The starting design is a 63-residue minibinder that lays its first and third helices against a mostly helical surface of a TPR_REGION domain-containing protein from Gongylonema pulchrum.

Starting binder: SSFSKSLKKLEKLIESATESLEKGTSAKDAAKKFEANVEFDKEDAEVAKAVLNAASDFVKKNN

Target, possibly a single domain of the protein: MKAEAVGLTVQCYHSLAACIVNGQNRTESDFLRAVDYCDKVLSYEPGNGKVLLLKVSALRKANRLENAVAFLRKYDDNSLKANLKAIGAPLVSCLEK

Predicted complex (target, then binder):
Amino acid sequence: MKAEAVGLTVQCYHSLAACIVNGQNRTESDFLRAVDYCDKVLSYEPGNGKVLLLKVSALRKANRLENAVAFLRKYDDNSLKANLKAIGAPLVSCLEK
Amino acid sequence: SSFSKSLKKLEKLIESATESLEKGTSAKDAAKKFEANVEFDKEDAEVAKAVLNAASDFVKKNN
């Protein structure tokens, strides 16, 4: 895929996922759809910390907490850990158990 | 739900726009896919706007 097509894909799916995760009146299925969008972005930008955190938030809101924790344990990255603290203490608490 | 159908419409718009870029269409012209006359319910306008804004930002970056 051309760099411009990747750029448009990444920007659109990133914004769409964020809007789903941070919006109101979302279902479990909607949050799982947002996970798919995050994975699309991560396929092109595997180190995108903002999208990694969006995926974690989407999994948590889809009541997939075990999957969110398992996903985060795959990443031993100080930058990601710093961003997790910005998201909230409940996720950090789950990871520390 | 109508929200799930709206998401699928946006996926198709994104795919159509990215396919146009693959074929050599400019970023500005490819982003016009999001200006097409696609109807969304009021409750879904937020997500449609998010994609439109992302496409607009992409065009600005690639000027």
């Amino acid at each position: 895929m051309k760099a411009e097509a990747v750029g448009l894909t990444v920007q659109c799916y990133h914004s769409l996922a964020a809007c789903i995760v941070n919006g109101q009146n979302r279902t479990e299925s909607d949050f799982l759809r947002a996970v798919d969008y995050c994975d699309k972005v991560l396929s092109y930008e595997p180190g995108n910390g903002k999208v990694l955190l969006l995926k974690v938030s989407a999994l948590r809101k889809a009541n997939r907490l075990e999957n969110a924790v398992a996903f985060l344990r795959k990443y031993d990255d100080n930058s990601l850990k710093a961003n997790l603290k910005a998201i909230g203490a409940p996720l950090v608490s789950c990871l520390e158990k | 739900s109508s929200f799930s159908k709206s998401l699928k419409k946006l996926e198709k718009l994104i795919e159509s726009a990215t396919e146009s870029l693959e074929k050599g269409t400019s970023a500005k012209d490819a982003a016009k896919k999001f200006e097409a006359n696609v109807e969304f319910d009021k409750e879904d306008a937020e997500v449609a706007k998010a994609v439109l804004n992302a496409a607009s930002d992409f065009v600005k970056k690639n000027n």

Every structure here is predicted, and every effect on binding is a computed judgment of the interface, not a measurement.

Along binder helix 1, F3 rests on target I20, R26 and D30, and L7 on target L16, I20 and R33. Binder E11 pairs with target R33 and Y37, while binder K8 brings a like charge near that arginine. Binder I14, T18, L21 and E22 continue toward the target's N terminus. Helix 3 runs alongside, from binder E46 at target R26, through binder V47, A50, V51 and A54, to binder F58 over target G7.

Each design is made from the current lead, which is initially the starting binder.

## Design 1: position 58

The edit is F to M at position 58, and the predicted effect is strongly negative. Binder F58 covers target E4, G7, L8 and Q11, whereas methionine reaches only L8. Binder E46 and A50 also lose target C19. Glycine leaves a hollow on a helix surface, which a flat ring probably covers better than a flexible chain.

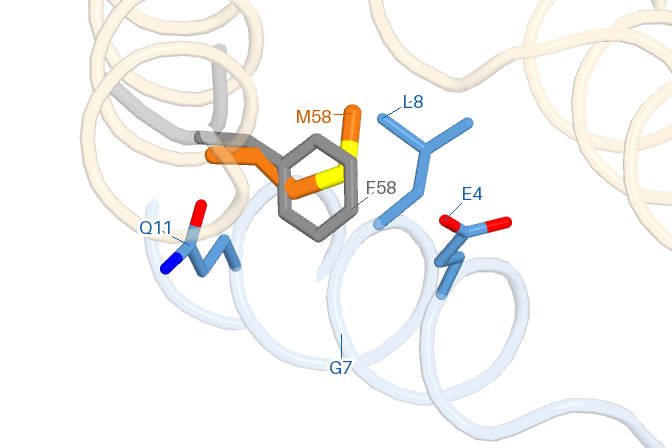
F to M at binder position 58, with the old side chain gray, the new one orange, and target E4, G7, L8 and Q11 blue. The close-ups each come from a single predicted structure, whose polar contacts are dashed; a bond that most other predictions lack is treated as absent in the text.

## Design 2: positions 7 and 17

With L to W at position 7 and A to L at position 17, the design ranks far worse. Binder L7 originally sits against target L16, I20 and R33, and binder A17 grazes target L8. The edited binder cannot be placed reliably, so crowding by the larger side chains is only a guess.

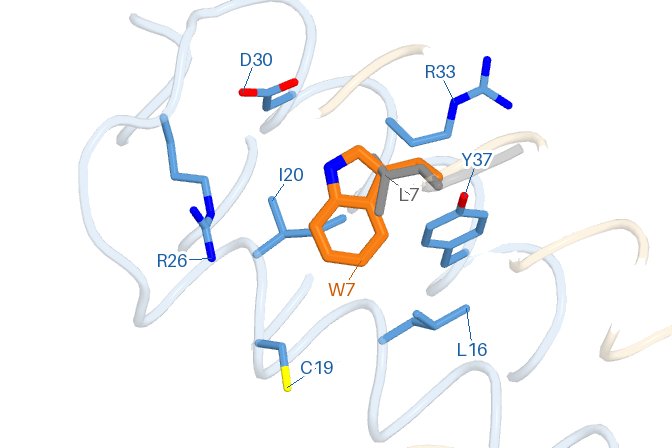
L to W at binder position 7, with target L16, I20, R33 and their neighbors.

## Design 3: positions 14 and 22

I to L at position 14 and E to Q at position 22 make the modelled interaction much weaker. Binder L14 keeps target C12 and Y13 and adds L8. Binder Q22 keeps target M1 but loses A5 and a hydrogen bond to the K2 backbone, and binder T18 stops packing against target T9. Either the altered branching or the lost charge could be responsible.

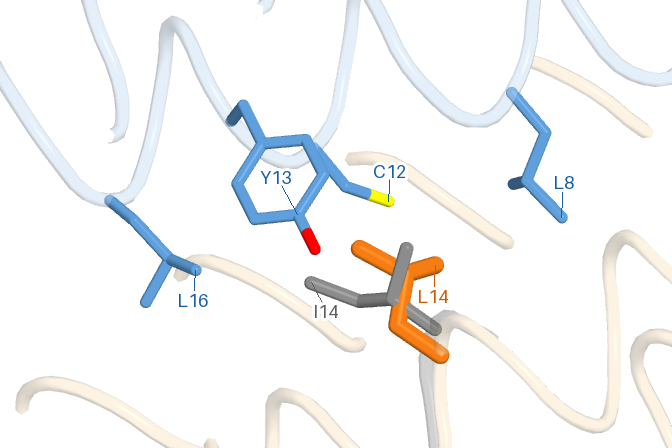
I to L at binder position 14, with target L8, C12, Y13 and L16.

## Design 4: positions 54 and 55

A to L at position 54, with A to T at position 55, is strongly disfavored by the calculation. Binder A54 nestles against target Q11 and C12, but leucine meets S15 instead. Binder T55 loses alanine's faint contacts, and binder L7, A50 and V51 each lose a partner. Helix 3 may lie too close to the target for extra bulk.

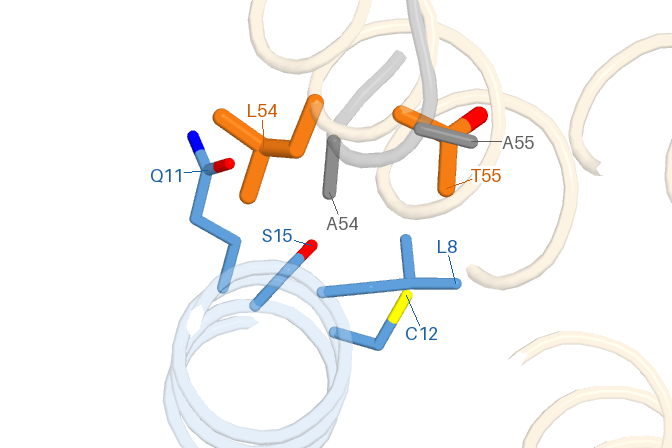
A to L at binder position 54 and A to T at 55, with target L8, Q11, C12 and S15.

## Design 5: positions 11 and 55

This design combines E to D at position 11 with A to E at position 55, and it ranks much worse. No dependable placement emerges. Aspartate may be too short to keep binder E11's salt bridge to target R33 and hydrogen bond to target Y37. Binder E55 might also bring a charge beside nonpolar target L8 and C12.

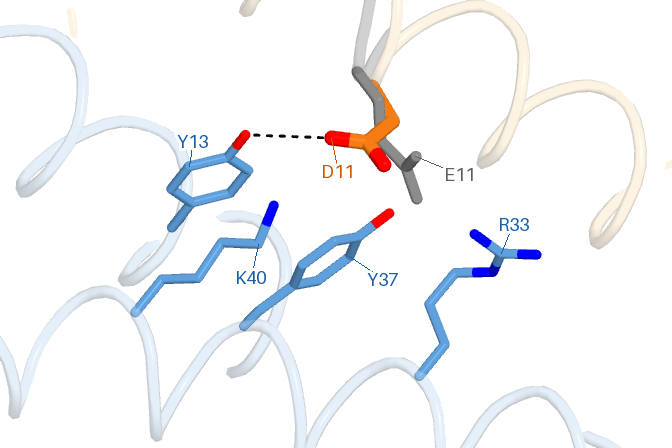
E to D at binder position 11, with target Y13, R33, Y37 and K40.

## Design 6: position 12

K to E at position 12 has a positive predicted effect, making this the current lead. Neither side chain holds a contact with the target. Elsewhere, binder E15 gains a hydrogen bond to target Y13, and binder L7 loses target L16. The benefit seems indirect, perhaps through overall charge or a small adjustment of the helix.

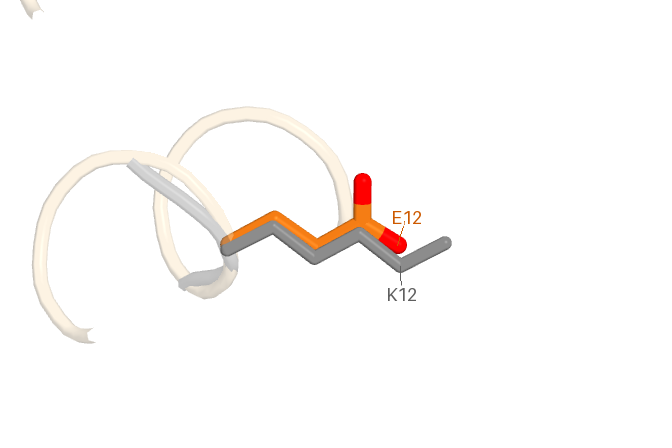
K to E at binder position 12, with no target residue near enough to show.

## Design 7: positions 18 and 42

T to V at position 18 and K to V at position 42 are together favored by the calculation, and both carry forward. Binder T18's packing against target A5 and hydrogen bond to T9 give way to light contacts with target M1, A5, L8 and T9. Binder position 42, in a loop, engages the target in neither form. Binder K8 and F34 gain packing while V47 and V51 lose some, so the contacts offer no clear explanation.

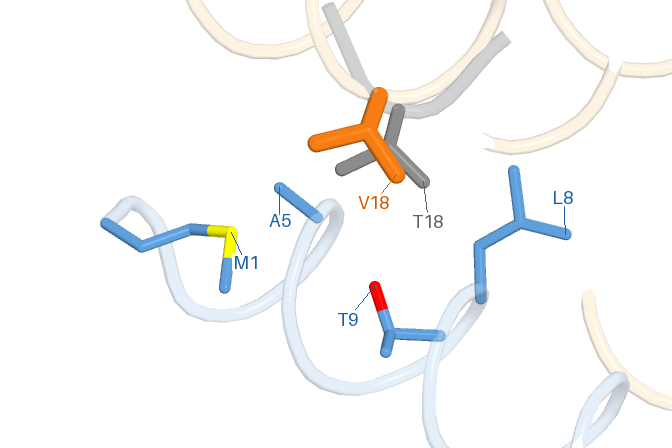
T to V at binder position 18, with target M1, A5, L8 and T9.

## Design 8: positions 22 and 51

After E to K at position 22 and V to S at position 51, the modelled interaction gets weaker. Binder K22 keeps target M1 but loses A5. Binder S51 only brushes target L16, where valine packs, and binder V47 loses that leucine too. New hydrogen bonds to target S15 and Q11 apparently cannot offset the thinner packing or the reversed charge.

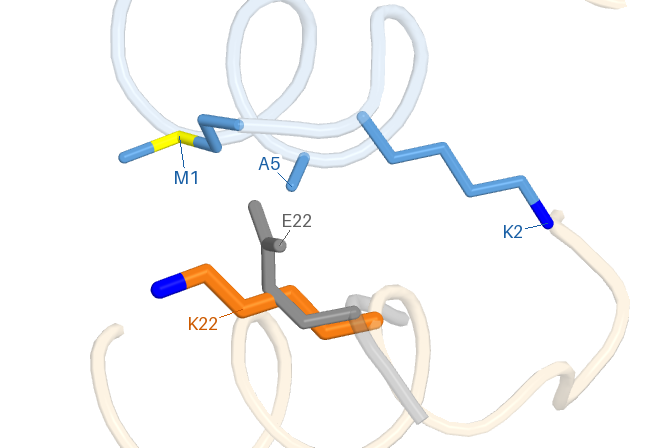
E to K at binder position 22, with target M1, K2 and A5.

## Design 9: positions 18 and 21

The edits are V to T at position 18 and L to K at position 21, and the predicted effect is sharply negative. Binder T18 regains its hydrogen bond to target T9. Binder K21 forms a salt bridge with target E4 but gives up target L8. Polar pairs must compete with water, and here they may be worth less than nonpolar cover.

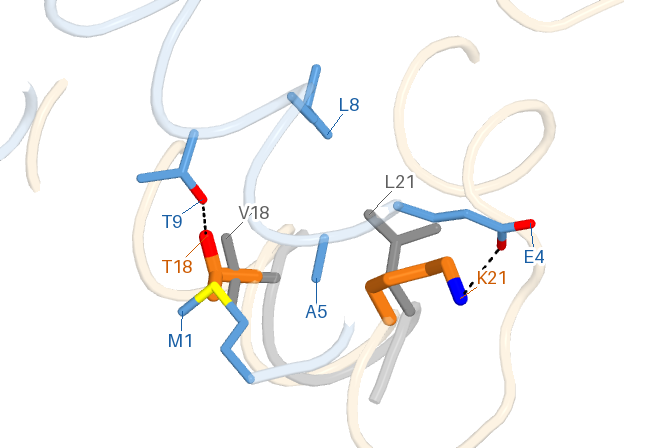
L to K at binder position 21 and V to T at 18, with target M1, E4, A5, L8 and T9.

## Design 10: position 3

F to W at position 3 ranks worse. Tryptophan keeps target I20, R26 and D30 and adds a hydrogen bond to D30. However, binder L7 loses target I20, and binder K8 parts from target R33. The larger ring plausibly disturbs its neighbors' fit.

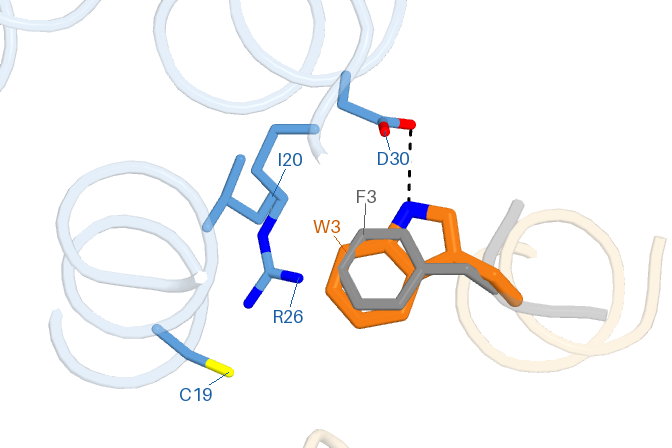
F to W at binder position 3, with target C19, I20, R26 and D30.

## Design 11: positions 34 and 61

F to Q at position 34 and K to T at position 61 leave the modelled interaction far weaker. Binder F34's contact from helix 2 to target C12 disappears, as does binder K61's light touch on target Q11. The binder shifts, gaining contacts along helix 1 but breaking its E46 salt bridge to target R26. The phenylalanine may help support the binder's helices.

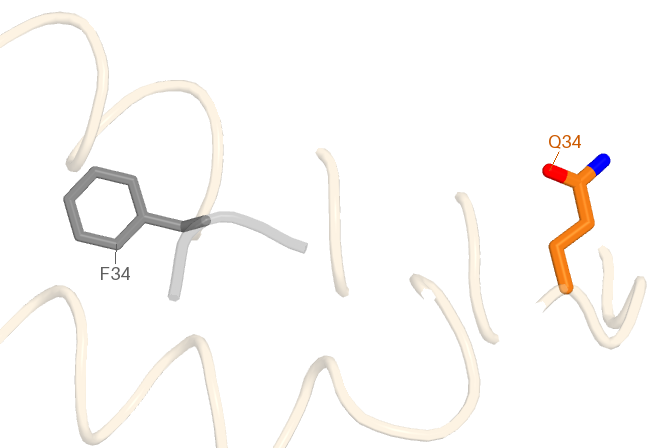
F to Q at binder position 34, with the old binder overlaid on the new pose and no target residue close enough to show.

## Design 12: positions 10 and 31

With L to A at position 10 and A to V at position 31, the design ranks better and becomes the current lead. Binder A10 retains little of leucine's contact with target L16, and binder position 31 remains off the interface. Binder F3 gains target C19, binder S4 hydrogen-bonds to target D30, and the binder's A50 backbone bonds to target S15, although binder E46 and V47 lose some packing. Repacking within the binder may let its helices settle differently.

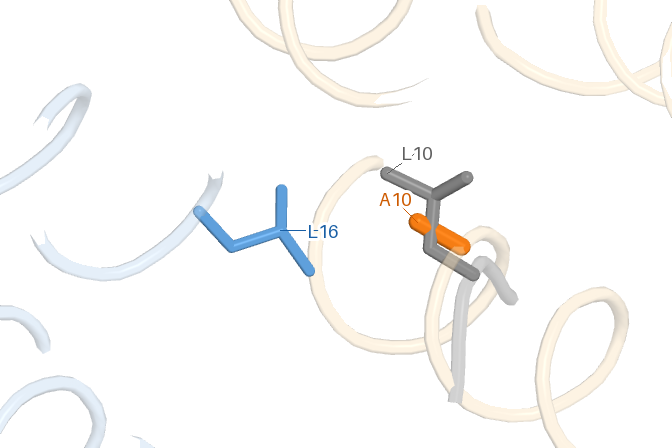
L to A at binder position 10, with target L16.

## Design 13: positions 34 and 61

F to L at position 34 plus K to R at position 61 has a roughly neutral predicted effect, so the current lead stays. Binder L34 trades a faint contact with target C12 for packing against L8, and binder R61 hydrogen-bonds to target Q11. Compared with design 11, this suggests that position 34 tolerates change if it stays hydrophobic.

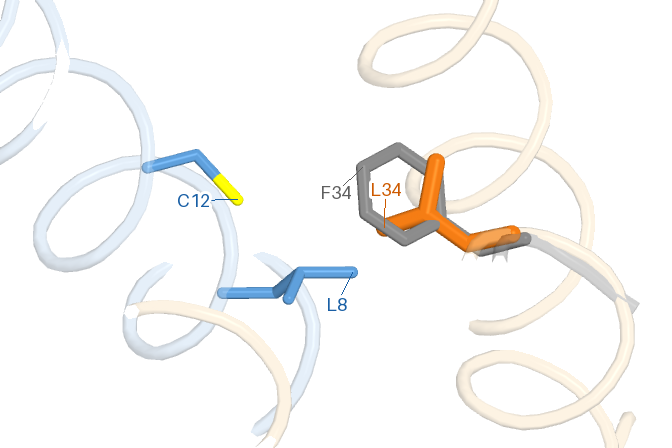
F to L at binder position 34, with target L8 and C12.

## Design 14: positions 27 and 61

A to V at position 27 and K to L at position 61 rank about level with the current lead and are not kept. Binder V27 meets target E4 more fully, while binder L61, like lysine, only skims target Q11. Both positions appear peripheral.

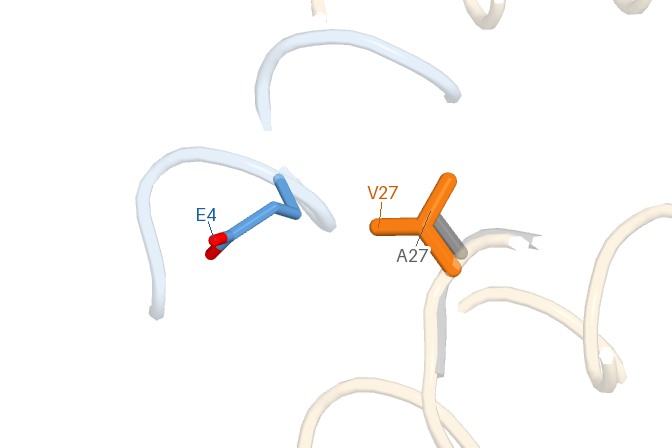
A to V at binder position 27, with target E4.

## Design 15: positions 54 and 58

Pairing A to K at position 54 with F to Y at position 58 is disfavored by the calculation. Binder K54 exchanges target C12 for S15, much as leucine does. Binder Y58 hydrogen-bonds to the target's E4 backbone but loses target L8 and Q11. Either loss of packing could outweigh the new bond.

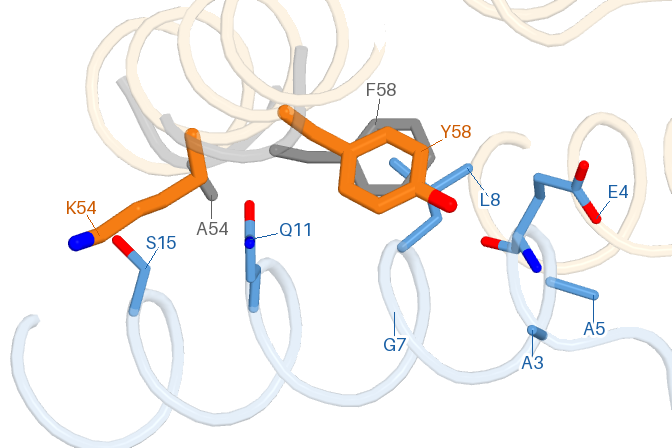
F to Y at binder position 58 and A to K at 54, with target residues including E4, G7, L8, Q11 and S15.

## Design 16: positions 15 and 62

E to T at position 15 and N to M at position 62 leave the modelled interaction about the same, and neither carries forward. Binder T15 loses the hydrogen bond to target Y13, while binder M62 settles against target E4. The changes may cancel, or both may matter little.

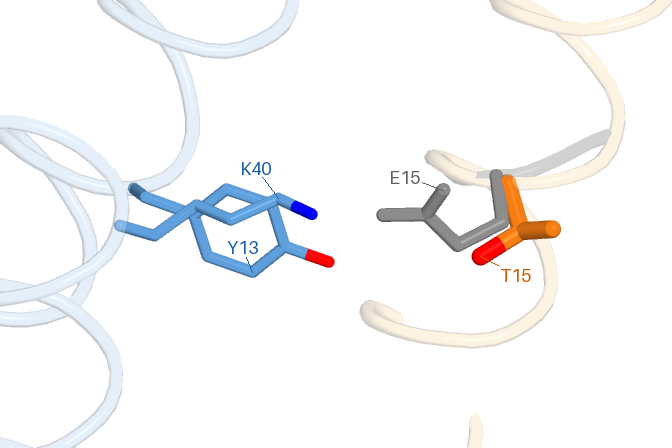
E to T at binder position 15, with target Y13 and K40.

## Design 17: positions 21 and 50

For L to F at position 21 with A to S at position 50, the predicted effect is negative. Binder F21 still meets target E4, A5 and L8, and binder S50 keeps alanine's contacts with target S15 and C19. These unchanged partners do not explain the decline.

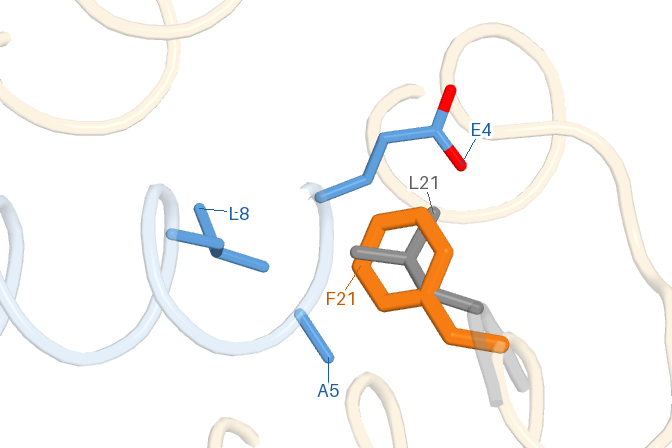
L to F at binder position 21, with target E4, A5 and L8.

## What this target wants

Design 12 is the best overall and ranks far better than the start, with a confidently predicted interface. It carries L to A at position 10, K to E at 12, T to V at 18, A to V at 31 and K to V at 42.

Final binder: SSFSKSLKKAEELIESAVESLEKGTSAKDAVKKFEANVEFDVEDAEVAKAVLNAASDFVKKNN

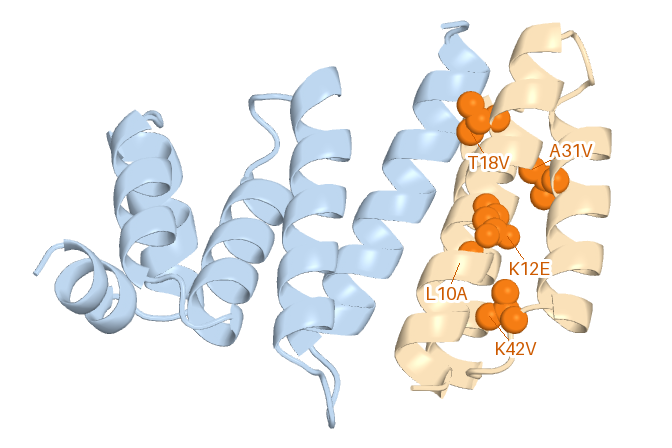
The final complex, with the target pale blue, the binder pale orange, and side chains that differ from the start as orange spheres.

The predictions favor a largely nonpolar face on two binder helices: phenylalanine at positions 3 and 58, aliphatic side chains at 7, 14, 18, 21 and 51, and alanine at the close approaches, 50 and 54. Around it, binder E11 and E46 pair with target R33 and R26, binder S4 and E15 hydrogen-bond to target D30 and Y13, and binder E22 covers target M1 and A5. Of these preferences, only the two phenylalanines are tested by single edits.

The calculation generally disfavors added bulk at binder positions 3, 7, 21 and 54, and trading nonpolar packing for a hydrogen bond or salt bridge, especially around target L8. It favors keeping the central side chains and adjusting those beside and behind them.